Fitting an antibody to a LytTr domain protein

How can one binder satisfy a surface where greasy side chains lie beside acidic ones? This site mixes leucine, isoleucine and phenylalanine with aspartate, glutamate and exposed backbone. Covering nonpolar groups is generally favorable, but a polar group stripped of water needs a new partner.

The target is a LytTr DNA-binding domain-containing protein from Mucilaginibacter, possibly just one domain of it: MKQLLNFGTDFSLGAEPDNKKIRLVIYKKDLELVCRKTTLMEIKRFLDSTEEKLFKGRLQLLKDHDHILIKAKNEVAGITTRQALYNYLASVS

The starting binder is an antibody Fv, with heavy-chain and light-chain variable domains: VH: EVQLLESGGGLVQPGGSLRLSCAASGFTVSSYTMNWVRQAPGKGLEWVSSIFRRGGPPYYADSLKGRFTISRDNSKNTLYLQMNSLRAEDTAVYYCARSKDPGFDIWGQGTLVTVSS VL: QSVLTQPPSASGTPGQRVTISCTGTSSNSGLNGPVSWYQQLPGTAPKLLIYGDKPGSSGVPNRFSGSKSGTSASLAISGLRSEDFADYYCGTYETSVNQSVFGGGTRLEIK

Computed backbone of the complex, before any changes:
């Protein structure tokens, strides 16, 4: 059983343990679309910083004030809040 | 001075259409997430739609059933709400509002839409 | 999906403290984000009063404060004044449906 952050669309965000890191995954219709290996510390540091964008590849996090846009390729998969993303990450680590 | 001014409300028959405008001054609409919120007479606030600063699709309340479209024209610094297939239950004061984290920090005065035969 | 429940009314006397609750359902994770509070004076547009635990603007008196615990949030108003007669709404962003939601509102009367 995997806890996902659902967006009420075909998309969801998952976080999977990967040794000392985590693997962020964006699913579309329950199929893996893109992924990115990172650490919870890197994400939490980003959320607490003034940086507007995290990651350069096909999975990106973009700030819009307190909202966080989660992008897969050129498509916004979902929009969450800083606090909801914190809470999700805490629940899976 | 930061202001939002709605216009375009009025009396319309059921099944009709109306386009609301929200002119912004003192800030650039493309720099903020923008919203429509409505309030039926004597009732509470109901979120209608949002369009996010950094892209993605607009989002709508389920009750609208695809009848409304939010848009903005950055050259005119104006937010719009196109309302189609209007029903009596759409009668409300319609406010535009600017988002700040994620509360709505600036509101217009509202424009009344009345759907009646 | 998310439903924010507020009592329809509250009352107090000048100088007292009142709290107004805003509760999500057990299936509602919509209170995983910050809760906003809005004041609507009779015949006026809503005004952002509180965002999370912070005032919505520098003009909001310190006697207004917000708190959140679990699936419940509260607006506290201390030192009640006659001008606090208004409707009060909670609001939040619900990730699971990509929607903003409001509570049903609470009419505060000052007796």
């Amino acid at each position: 059983m995997k806890q996902l952050l659902n967006f009420g669309t075909d998309f969801s965000l998952g976080a999977e343990p990967d040794n000392k890191k985590i693997r962020l995954v964006i699913y579309k219709k329950d199929l893996e679309l893109v992924c990115r290996k990172t650490t919870l510390m890197e994400i939490k540091r980003f959320l607490d910083s003034t940086e507007e964008k995290l990651f350069k590849g096909r999975l990106q996090l973009l700030k819009d004030h307190d909202h966080i846009l989660i992008k897969a390729k050129n498509e916004v998969a979902g929009i969450t809040t800083r606090q909801a993303l914190y809470n999700y990450l805490a629940s899976v680590s | 001075e930061v202001q939002l001014l709605e216009s375009g409300g009025g009396l319309v028959q059921p099944g009709g259409s109306l386009r609301l405008s929200c002119a912004a001054s003192g800030f650039t609409v493309s720099s903020y997430t923008m919203n429509w919120v409505r309030q039926a007479p004597g009732k509470g606030l109901e979120w209608v739609s949002s369009i996010f600063r950094r892209g993605g699709p607009p989002y709508y309340a389920d009750s609208l059933k695809g009848r409304f479209t939010i848009s903005r024209d950055n050259s005119k610094n104006t937010l719009y709400l196109q309302m189609n297939s209007l029903r009596a239950e759409d009668t409300a004061v319609y406010y535009c509002a600017r988002s700040k984290d994620p509360g709505f920090d600036i509101w217009g005065q509202g424009t009344l839409v009345t759907v009646s035969s | 999906q998310s439903v924010l429940t507020q009592p329809p009314s509250a009352s107090g006397t000048p100088g007292q403290r009142v709290t107004i609750s805003c509760t999500g359902t057990s299936s509602n994770s919509g209170l995983n984000g910050p809760v906003s509070w809005y004041q609507q004076l009779p015949g006026t547009a809503p005004k952002l009063l509180i965002y999370g635990d912070k005032p919505g603007s520098s003009g909001v008196p310190n006697r207004f404060s917000g708190s959140k615990s679990g699936t419940s949030a509260s607006l506290a108003i201390s030192g009640l004044r006659s001008e606090d007669f208004a409707d009060y709404y909670c609001g939040t962003y619900e990730t699971s449906v990509n929607q903003s939601v409001f509570g049903g509102g609470t009419r505060l009367e000052i007796k």

Every structure here, and every verdict on whether binding rises, falls or holds, comes from computation rather than measurement. Residues are numbered sequentially along each chain, not by an antibody scheme. Each step alters, and is compared with, the parent sequence, meaning the best design so far.

Problem. The first step makes heavy-chain R54V and light-chain Y93W. R54, in CDR-H2, forms a salt bridge with target E52, hydrogen-bonds to the K63 backbone and rests on D64 and L69. Y93, in CDR-L3, lies against target H67, I79, T80 and T81 and bonds to the I79 backbone. Would you expect the pair to destabilise the complex?

Solution. No, the complex is likely much more stable, and both substitutions enter the parent sequence. V54 gives up the polar bonds but still touches target D64 and L69, while W93 keeps all the tyrosine's partners. A compact nonpolar residue and a broader ring may cover the surface better, though neither can be credited alone.

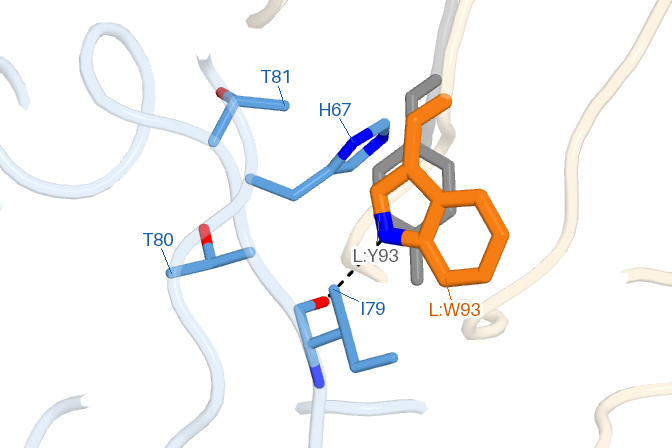
Light-chain Y93W by target H67, I79, T80 and T81, with the old side chain gray, the new one orange and target residues blue. These views use one predicted model apiece and draw its polar contacts as dashes; a bond that most other predictions lack is treated as absent in the text.

Problem. Heavy-chain R53 forms salt bridges with target E52 and D64, heavy-chain V54 touches D64 and L69, and light-chain G33 grazes T81 and Q83. Is combining R53V, V54P and G33A predicted to be affinity-enhancing, affinity-reducing or affinity-neutral?

Solution. Affinity-reducing, in the prediction, so the parent sequence stays. P54 adds target L62 and A33 meets T81, but V53 lies against D64 with no charge to offer. The lost salt bridges are a plausible cause, although proline could also strain the loop.

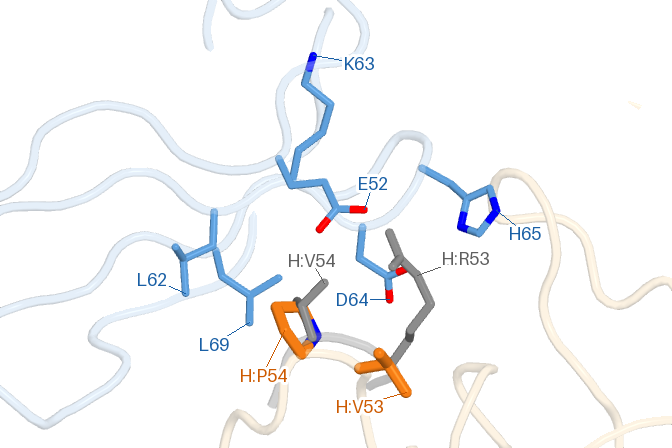
Heavy-chain R53V and V54P near target E52, D64 and L69.

Problem. Heavy-chain F52 rests on target H67 and I79. Does adding a hydroxyl through F52Y weaken or strengthen modelled binding?

Solution. Neither; modelled binding is about steady, and F52 stays. Tyrosine hydrogen-bonds to target H67 and adds D64 and L69, while light-chain N98 loses touch with I79. The new bond may only repay the cost of taking the hydroxyl out of water.

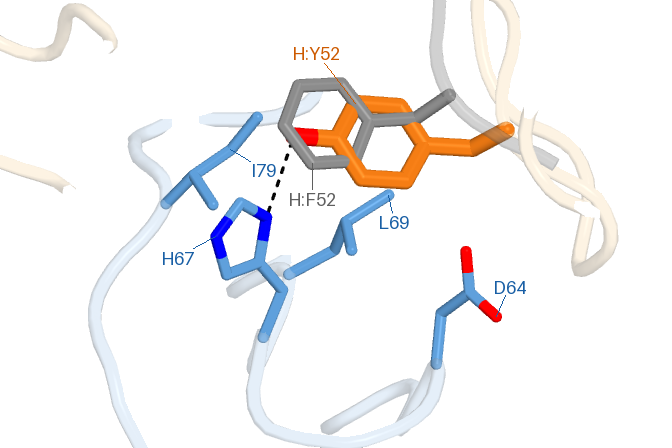
Heavy-chain F52Y among target D64, H67, L69 and I79.

Problem. Heavy-chain P102, in CDR-H3, only brushes target D66 in the parent sequence. Would you expect P102T to destabilise the complex?

Solution. No, the complex is likely stabilised, and T102 is carried forward. Threonine settles against both target D66 and H67. Its branched side chain, or release from proline's backbone constraint, may let the loop fit more closely.

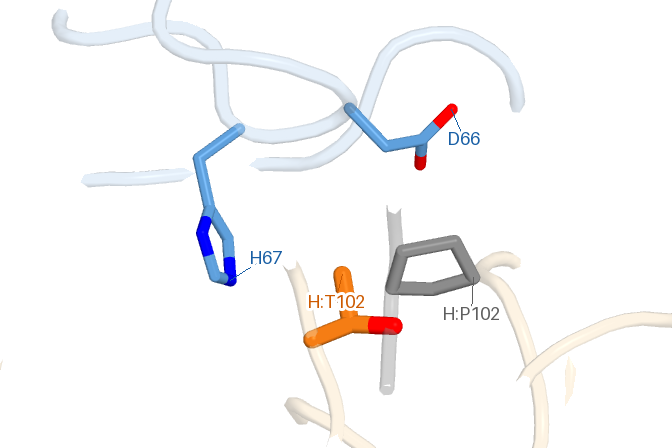
Heavy-chain P102T beside target D66 and H67.

Problem. Light-chain T95, in CDR-L3, nestles against target L5, F7 and T80 and hydrogen-bonds to T80. How would you categorise the predicted effect of T95A on affinity?

Solution. It is predicted to be strongly affinity-reducing, and is dropped. Alanine reaches only target T80, and light-chain N98 also slips from F7 and I79. The threonine seems to fill a space that supports the neighboring contacts too.

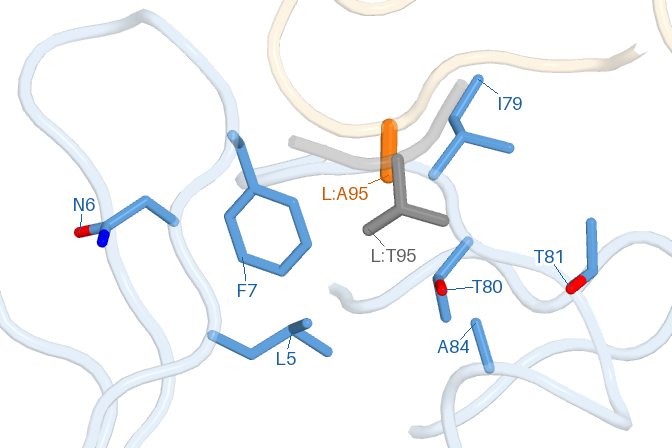
Light-chain T95A near target L5, F7 and T80.

Problem. Heavy-chain G56, in CDR-H2, lies just within reach of target V76. Does G56Y weaken or strengthen predicted binding?

Solution. It weakens predicted binding, so glycine remains. The ring finds target L62 and L69, but heavy-chain V54 loses L69. Tyrosine may simply displace its neighbor, or the loop may need a backbone shape that glycine adopts more easily.

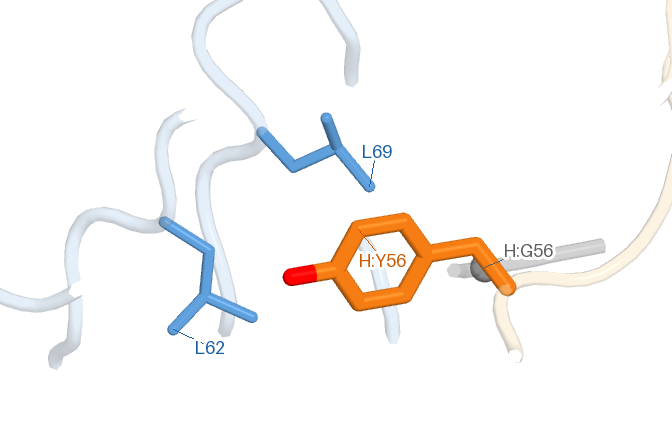
Heavy-chain G56Y by target L62 and L69, with the earlier binder laid onto the new pose.

Problem. Heavy-chain V54 sits on target D64 and L69, and heavy-chain G56 skims V76. Would you expect V54Y with G56H to destabilise the complex?

Solution. Yes, the complex is likely much less stable, and neither is kept. Y54 hydrogen-bonds to target E52 and the K63 backbone but abandons valine's contacts, while H56 takes over L69. Two rings may crowd this turn, though their separate effects are unknown.

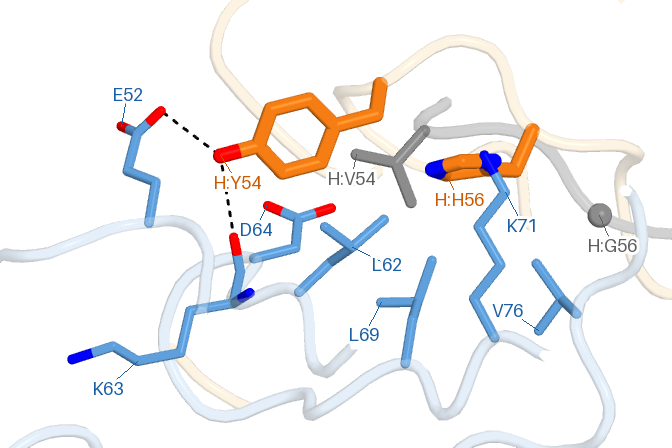
Heavy-chain V54Y and G56H near target E52, K63, D64, L69 and V76.

Problem. Light-chain W93 covers target H67, I79 and T81, while light-chain T95 meets L5, F7 and T80. Which predicted affinity category fits W93Y with T95D?

Solution. Strongly affinity-reducing, by the computation, so the parent sequence stands. D95 keeps the hydrogen bond to target T80 but loses L5 and F7, and Y93 lacks the contact with H67. A carboxylate probably suits that greasy corner poorly, although reverting the tryptophan may share the blame.

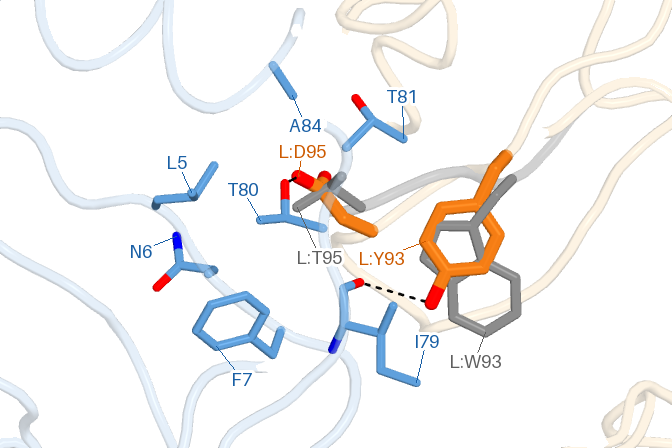
Light-chain W93Y and T95D near target L5, F7, I79, T80 and T81.

Problem. This step joins heavy-chain G56D with light-chain P34Y and T95D. G56 grazes target V76, P34 touches D66, and T95 contacts L5, F7 and T80. Do they weaken or strengthen computed binding?

Solution. They weaken computed binding greatly and are discarded. The model cannot place this binder reliably, so no new contacts can be described. Two added charges beside nonpolar patches could be responsible, but that is conjecture.

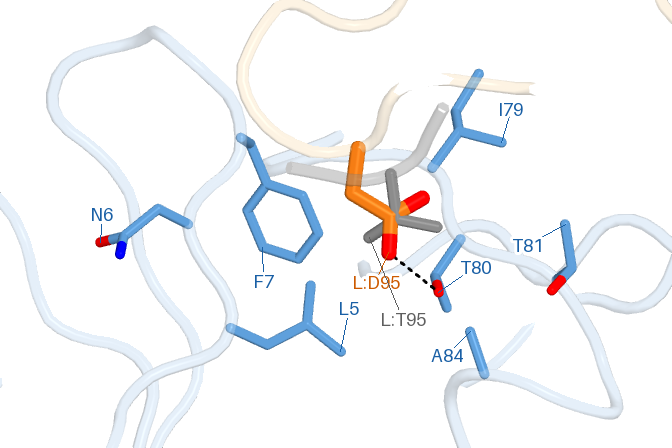
Light-chain T95D near target L5, F7 and T80.

Problem. Light-chain T95G removes the side chain that meets target L5, F7 and T80, and frees the backbone. Would you expect it to destabilise the complex?

Solution. Yes, the complex is likely destabilised by a wide margin, and T95 stays. Glycine makes only glancing contact with target N6, F7, I79 and T80, and light-chain N98 again loses F7 and I79. As with alanine, too little side chain seems left to fill the space.

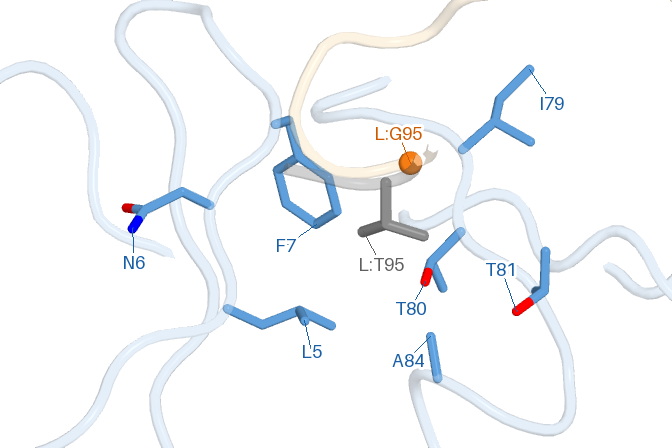
Light-chain T95G near target N6, F7, I79 and T80.

Problem. Heavy-chain F52 lies on target H67 and I79, heavy-chain R53 pairs with D64, and light-chain T95 touches L5, F7 and T80. How would you categorise the predicted effect of F52L, R53K and T95I together?

Solution. They are predicted to be strongly affinity-reducing, and none is retained. No dependable binding arrangement emerges, so contacts cannot explain the result. Each swap looks mild, yet together they remove a ring, reshape a charge and enlarge a closely fitted residue.

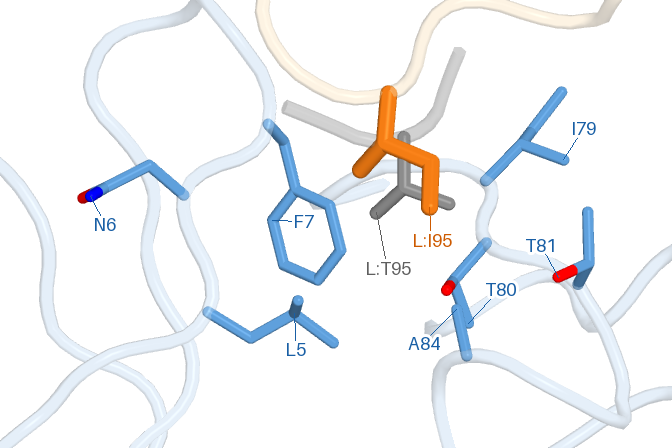
Light-chain T95I near target L5, F7 and T80.

Problem. Light-chain N32, in CDR-L1, hydrogen-bonds to target T81 and A84 through its backbone, and also to N87. Light-chain N98, in CDR-L3, lies along F7, G78 and I79 and bonds to the I79 backbone. Does N32A with N98D weaken or strengthen modelled binding?

Solution. The pair weakens modelled binding, and both asparagines stay. A32 only rests on target A84. D98 bonds to the G8 and I79 backbones but no longer lies along F7, G78 and I79. Either the lost bonds or the new charge could account for the decline.

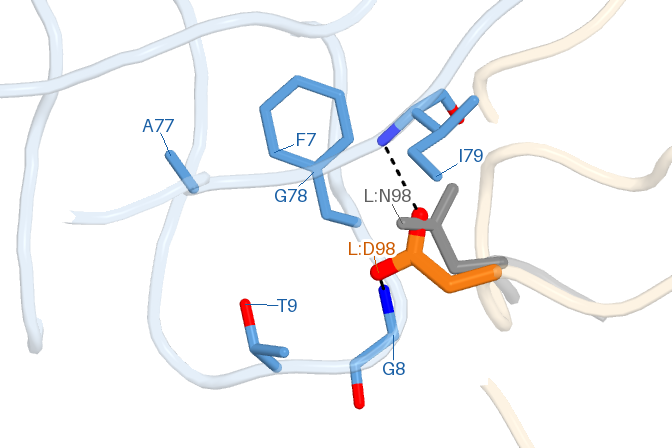
Light-chain N98D near target F7, G8, G78 and I79.

Problem. Heavy-chain P57, in CDR-H2, makes only faint contact with target V76. Would you expect P57V to destabilise the complex?

Solution. No, the complex is likely stabilised, and V57 joins the parent sequence. Valine sits directly against target V76. This nonpolar pairing probably helps, perhaps along with a less constrained backbone.

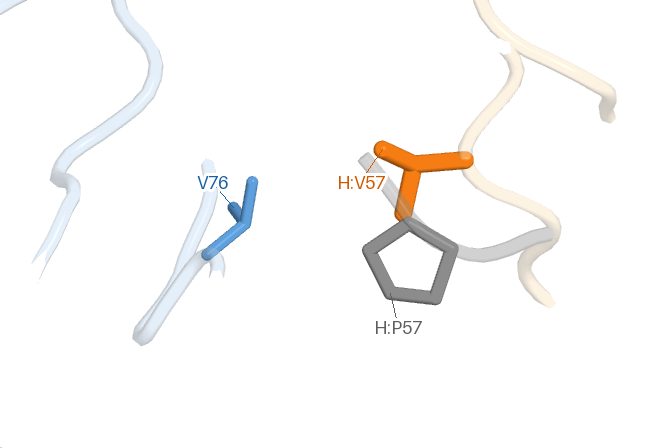
Heavy-chain P57V beside target V76, with the earlier binder laid onto the new pose.

Problem. Light-chain P34, in CDR-L1, leans on target D66. In which predicted affinity category does P34N belong?

Solution. It is predicted to be roughly affinity-neutral, so proline stays. N34 hydrogen-bonds to target D66 through its backbone, which proline cannot do as a donor. One modest contact appears to replace another.

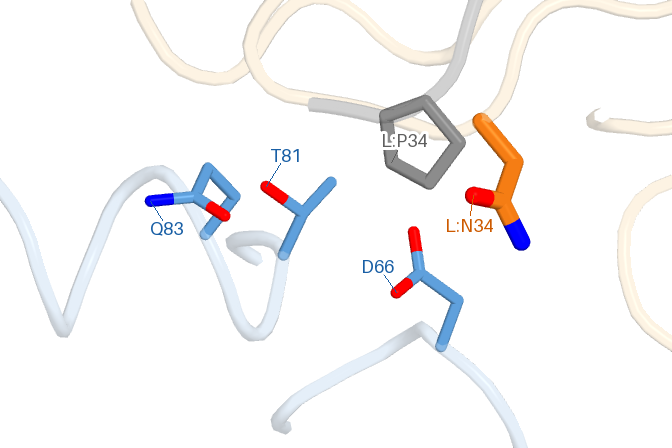
Light-chain P34N near target D66, T81 and Q83.

Problem. Light-chain G33 lightly brushes target T81 and Q83. Does G33S weaken or strengthen predicted binding?

Solution. Neither; predicted binding holds about level, and G33 remains. Serine touches and hydrogen-bonds to target T81, but light-chain N32 loses its own bond there and light-chain P34 leaves D66. The gains and losses seem to cancel.

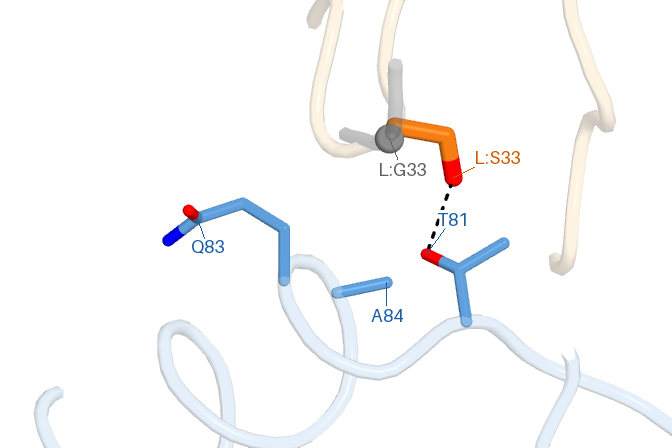
Light-chain G33S near target T81, Q83 and A84.

Problem. Heavy-chain F52 and Y59 both touch target I79, and F52 also meets H67. Would you expect F52W with Y59G to destabilise the complex?

Solution. No, stability likely stays about the same, and the parent sequence is unchanged. W52 extends to target L69, while G59 makes no lasting contact. The larger ring may offset the missing one, or Y59 may contribute little.

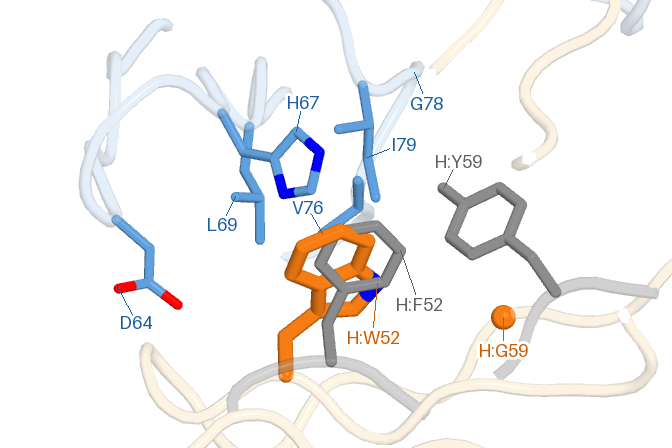
Heavy-chain F52W and Y59G near target H67, L69 and I79.

Problem. Heavy-chain D101 touches target H65 and lies near the like-charged D66. Light-chain T95 contacts target L5, F7 and T80, and light-chain N98 lines F7, G78 and I79. How would you categorise the predicted effect of D101G, T95V and N98Q together?

Solution. They are predicted to be affinity-enhancing, and all three are carried forward. G101 barely reaches the target but removes the charge near D66. V95, shaped much like threonine, keeps target F7 and T80 without the hydrogen bond, and Q98 preserves asparagine's contacts. Relief of repulsion is an appealing explanation, but no substitution is isolated here.

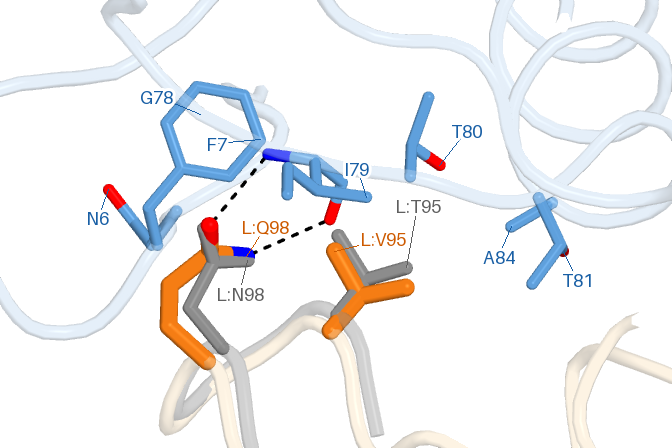
Light-chain T95V and N98Q near target F7, G78, I79 and T80.

Problem. Heavy-chain Y59 rests against target I79. Does Y59W weaken or strengthen computed binding?

Solution. Neither; computed binding is about steady, and Y59 stays. Tryptophan adds target V76, and heavy-chain F52 gains L69 as heavy-chain V54 loses it. Contacts seem to be redistributed with little net benefit.

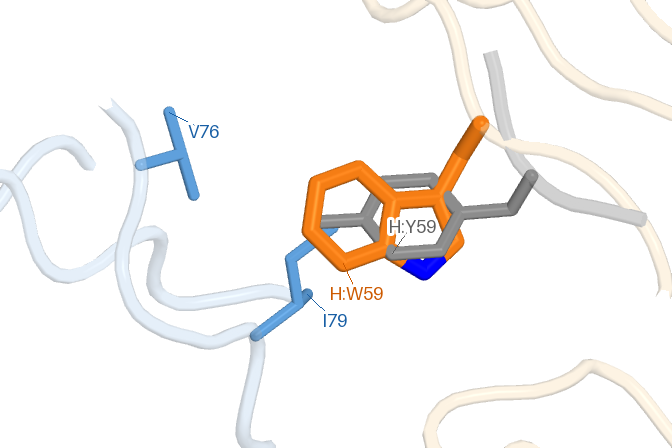
Heavy-chain Y59W beside target V76 and I79.

The best design carries heavy-chain R54V, P57V, D101G and P102T with light-chain Y93W, T95V and N98Q. It is predicted to bind far better than the start, with a confidently modelled interface: VH: EVQLLESGGGLVQPGGSLRLSCAASGFTVSSYTMNWVRQAPGKGLEWVSSIFRVGGVPYYADSLKGRFTISRDNSKNTLYLQMNSLRAEDTAVYYCARSKGTGFDIWGQGTLVTVSS VL: QSVLTQPPSASGTPGQRVTISCTGTSSNSGLNGPVSWYQQLPGTAPKLLIYGDKPGSSGVPNRFSGSKSGTSASLAISGLRSEDFADYYCGTWEVSVQQSVFGGGTRLEIK

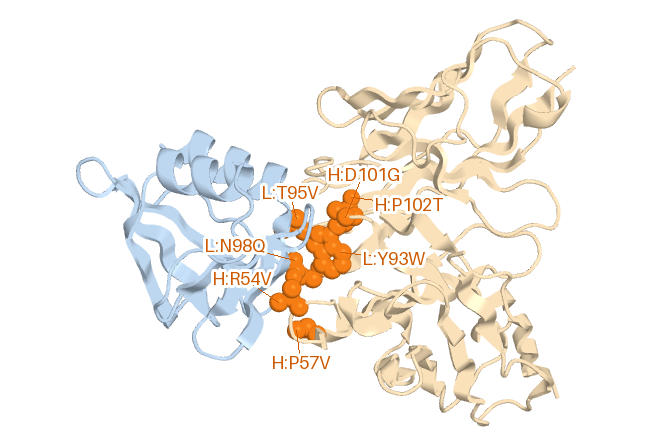
The whole final complex, with the target pale blue, the binder pale orange and side chains that differ from the start as orange spheres.

What, then, does this target want? The predictions favor aromatic cover over target H67 and I79, supplied by heavy-chain F52 and light-chain W93. Beside target F7 and T80, they favor a small branched residue at light-chain 95, threonine or valine. Alanine and glycine fare badly there, as do aspartate and isoleucine, though those two appear only in combinations. A neutral amide at light-chain 98 lines the same stretch and bonds to the target I79 backbone.

Around the target's acidic patch, the favored design keeps heavy-chain R53 paired with D64, puts threonine at heavy-chain 102 against H67, and has no negative charge at heavy-chain 101 near D66. It uses compact valines at heavy-chain 54, on target L69, and at 57, whose contact with V76 is not evident in the final model.

The predictions argue against bulk at heavy-chain 56 and against stripping the side chain from light-chain 95. Extra hydrogen bonds or larger rings at heavy-chain 52 and 59 and light-chain 33 and 34 bring no clear predicted gain, so judge each new contact by what its neighbors give up.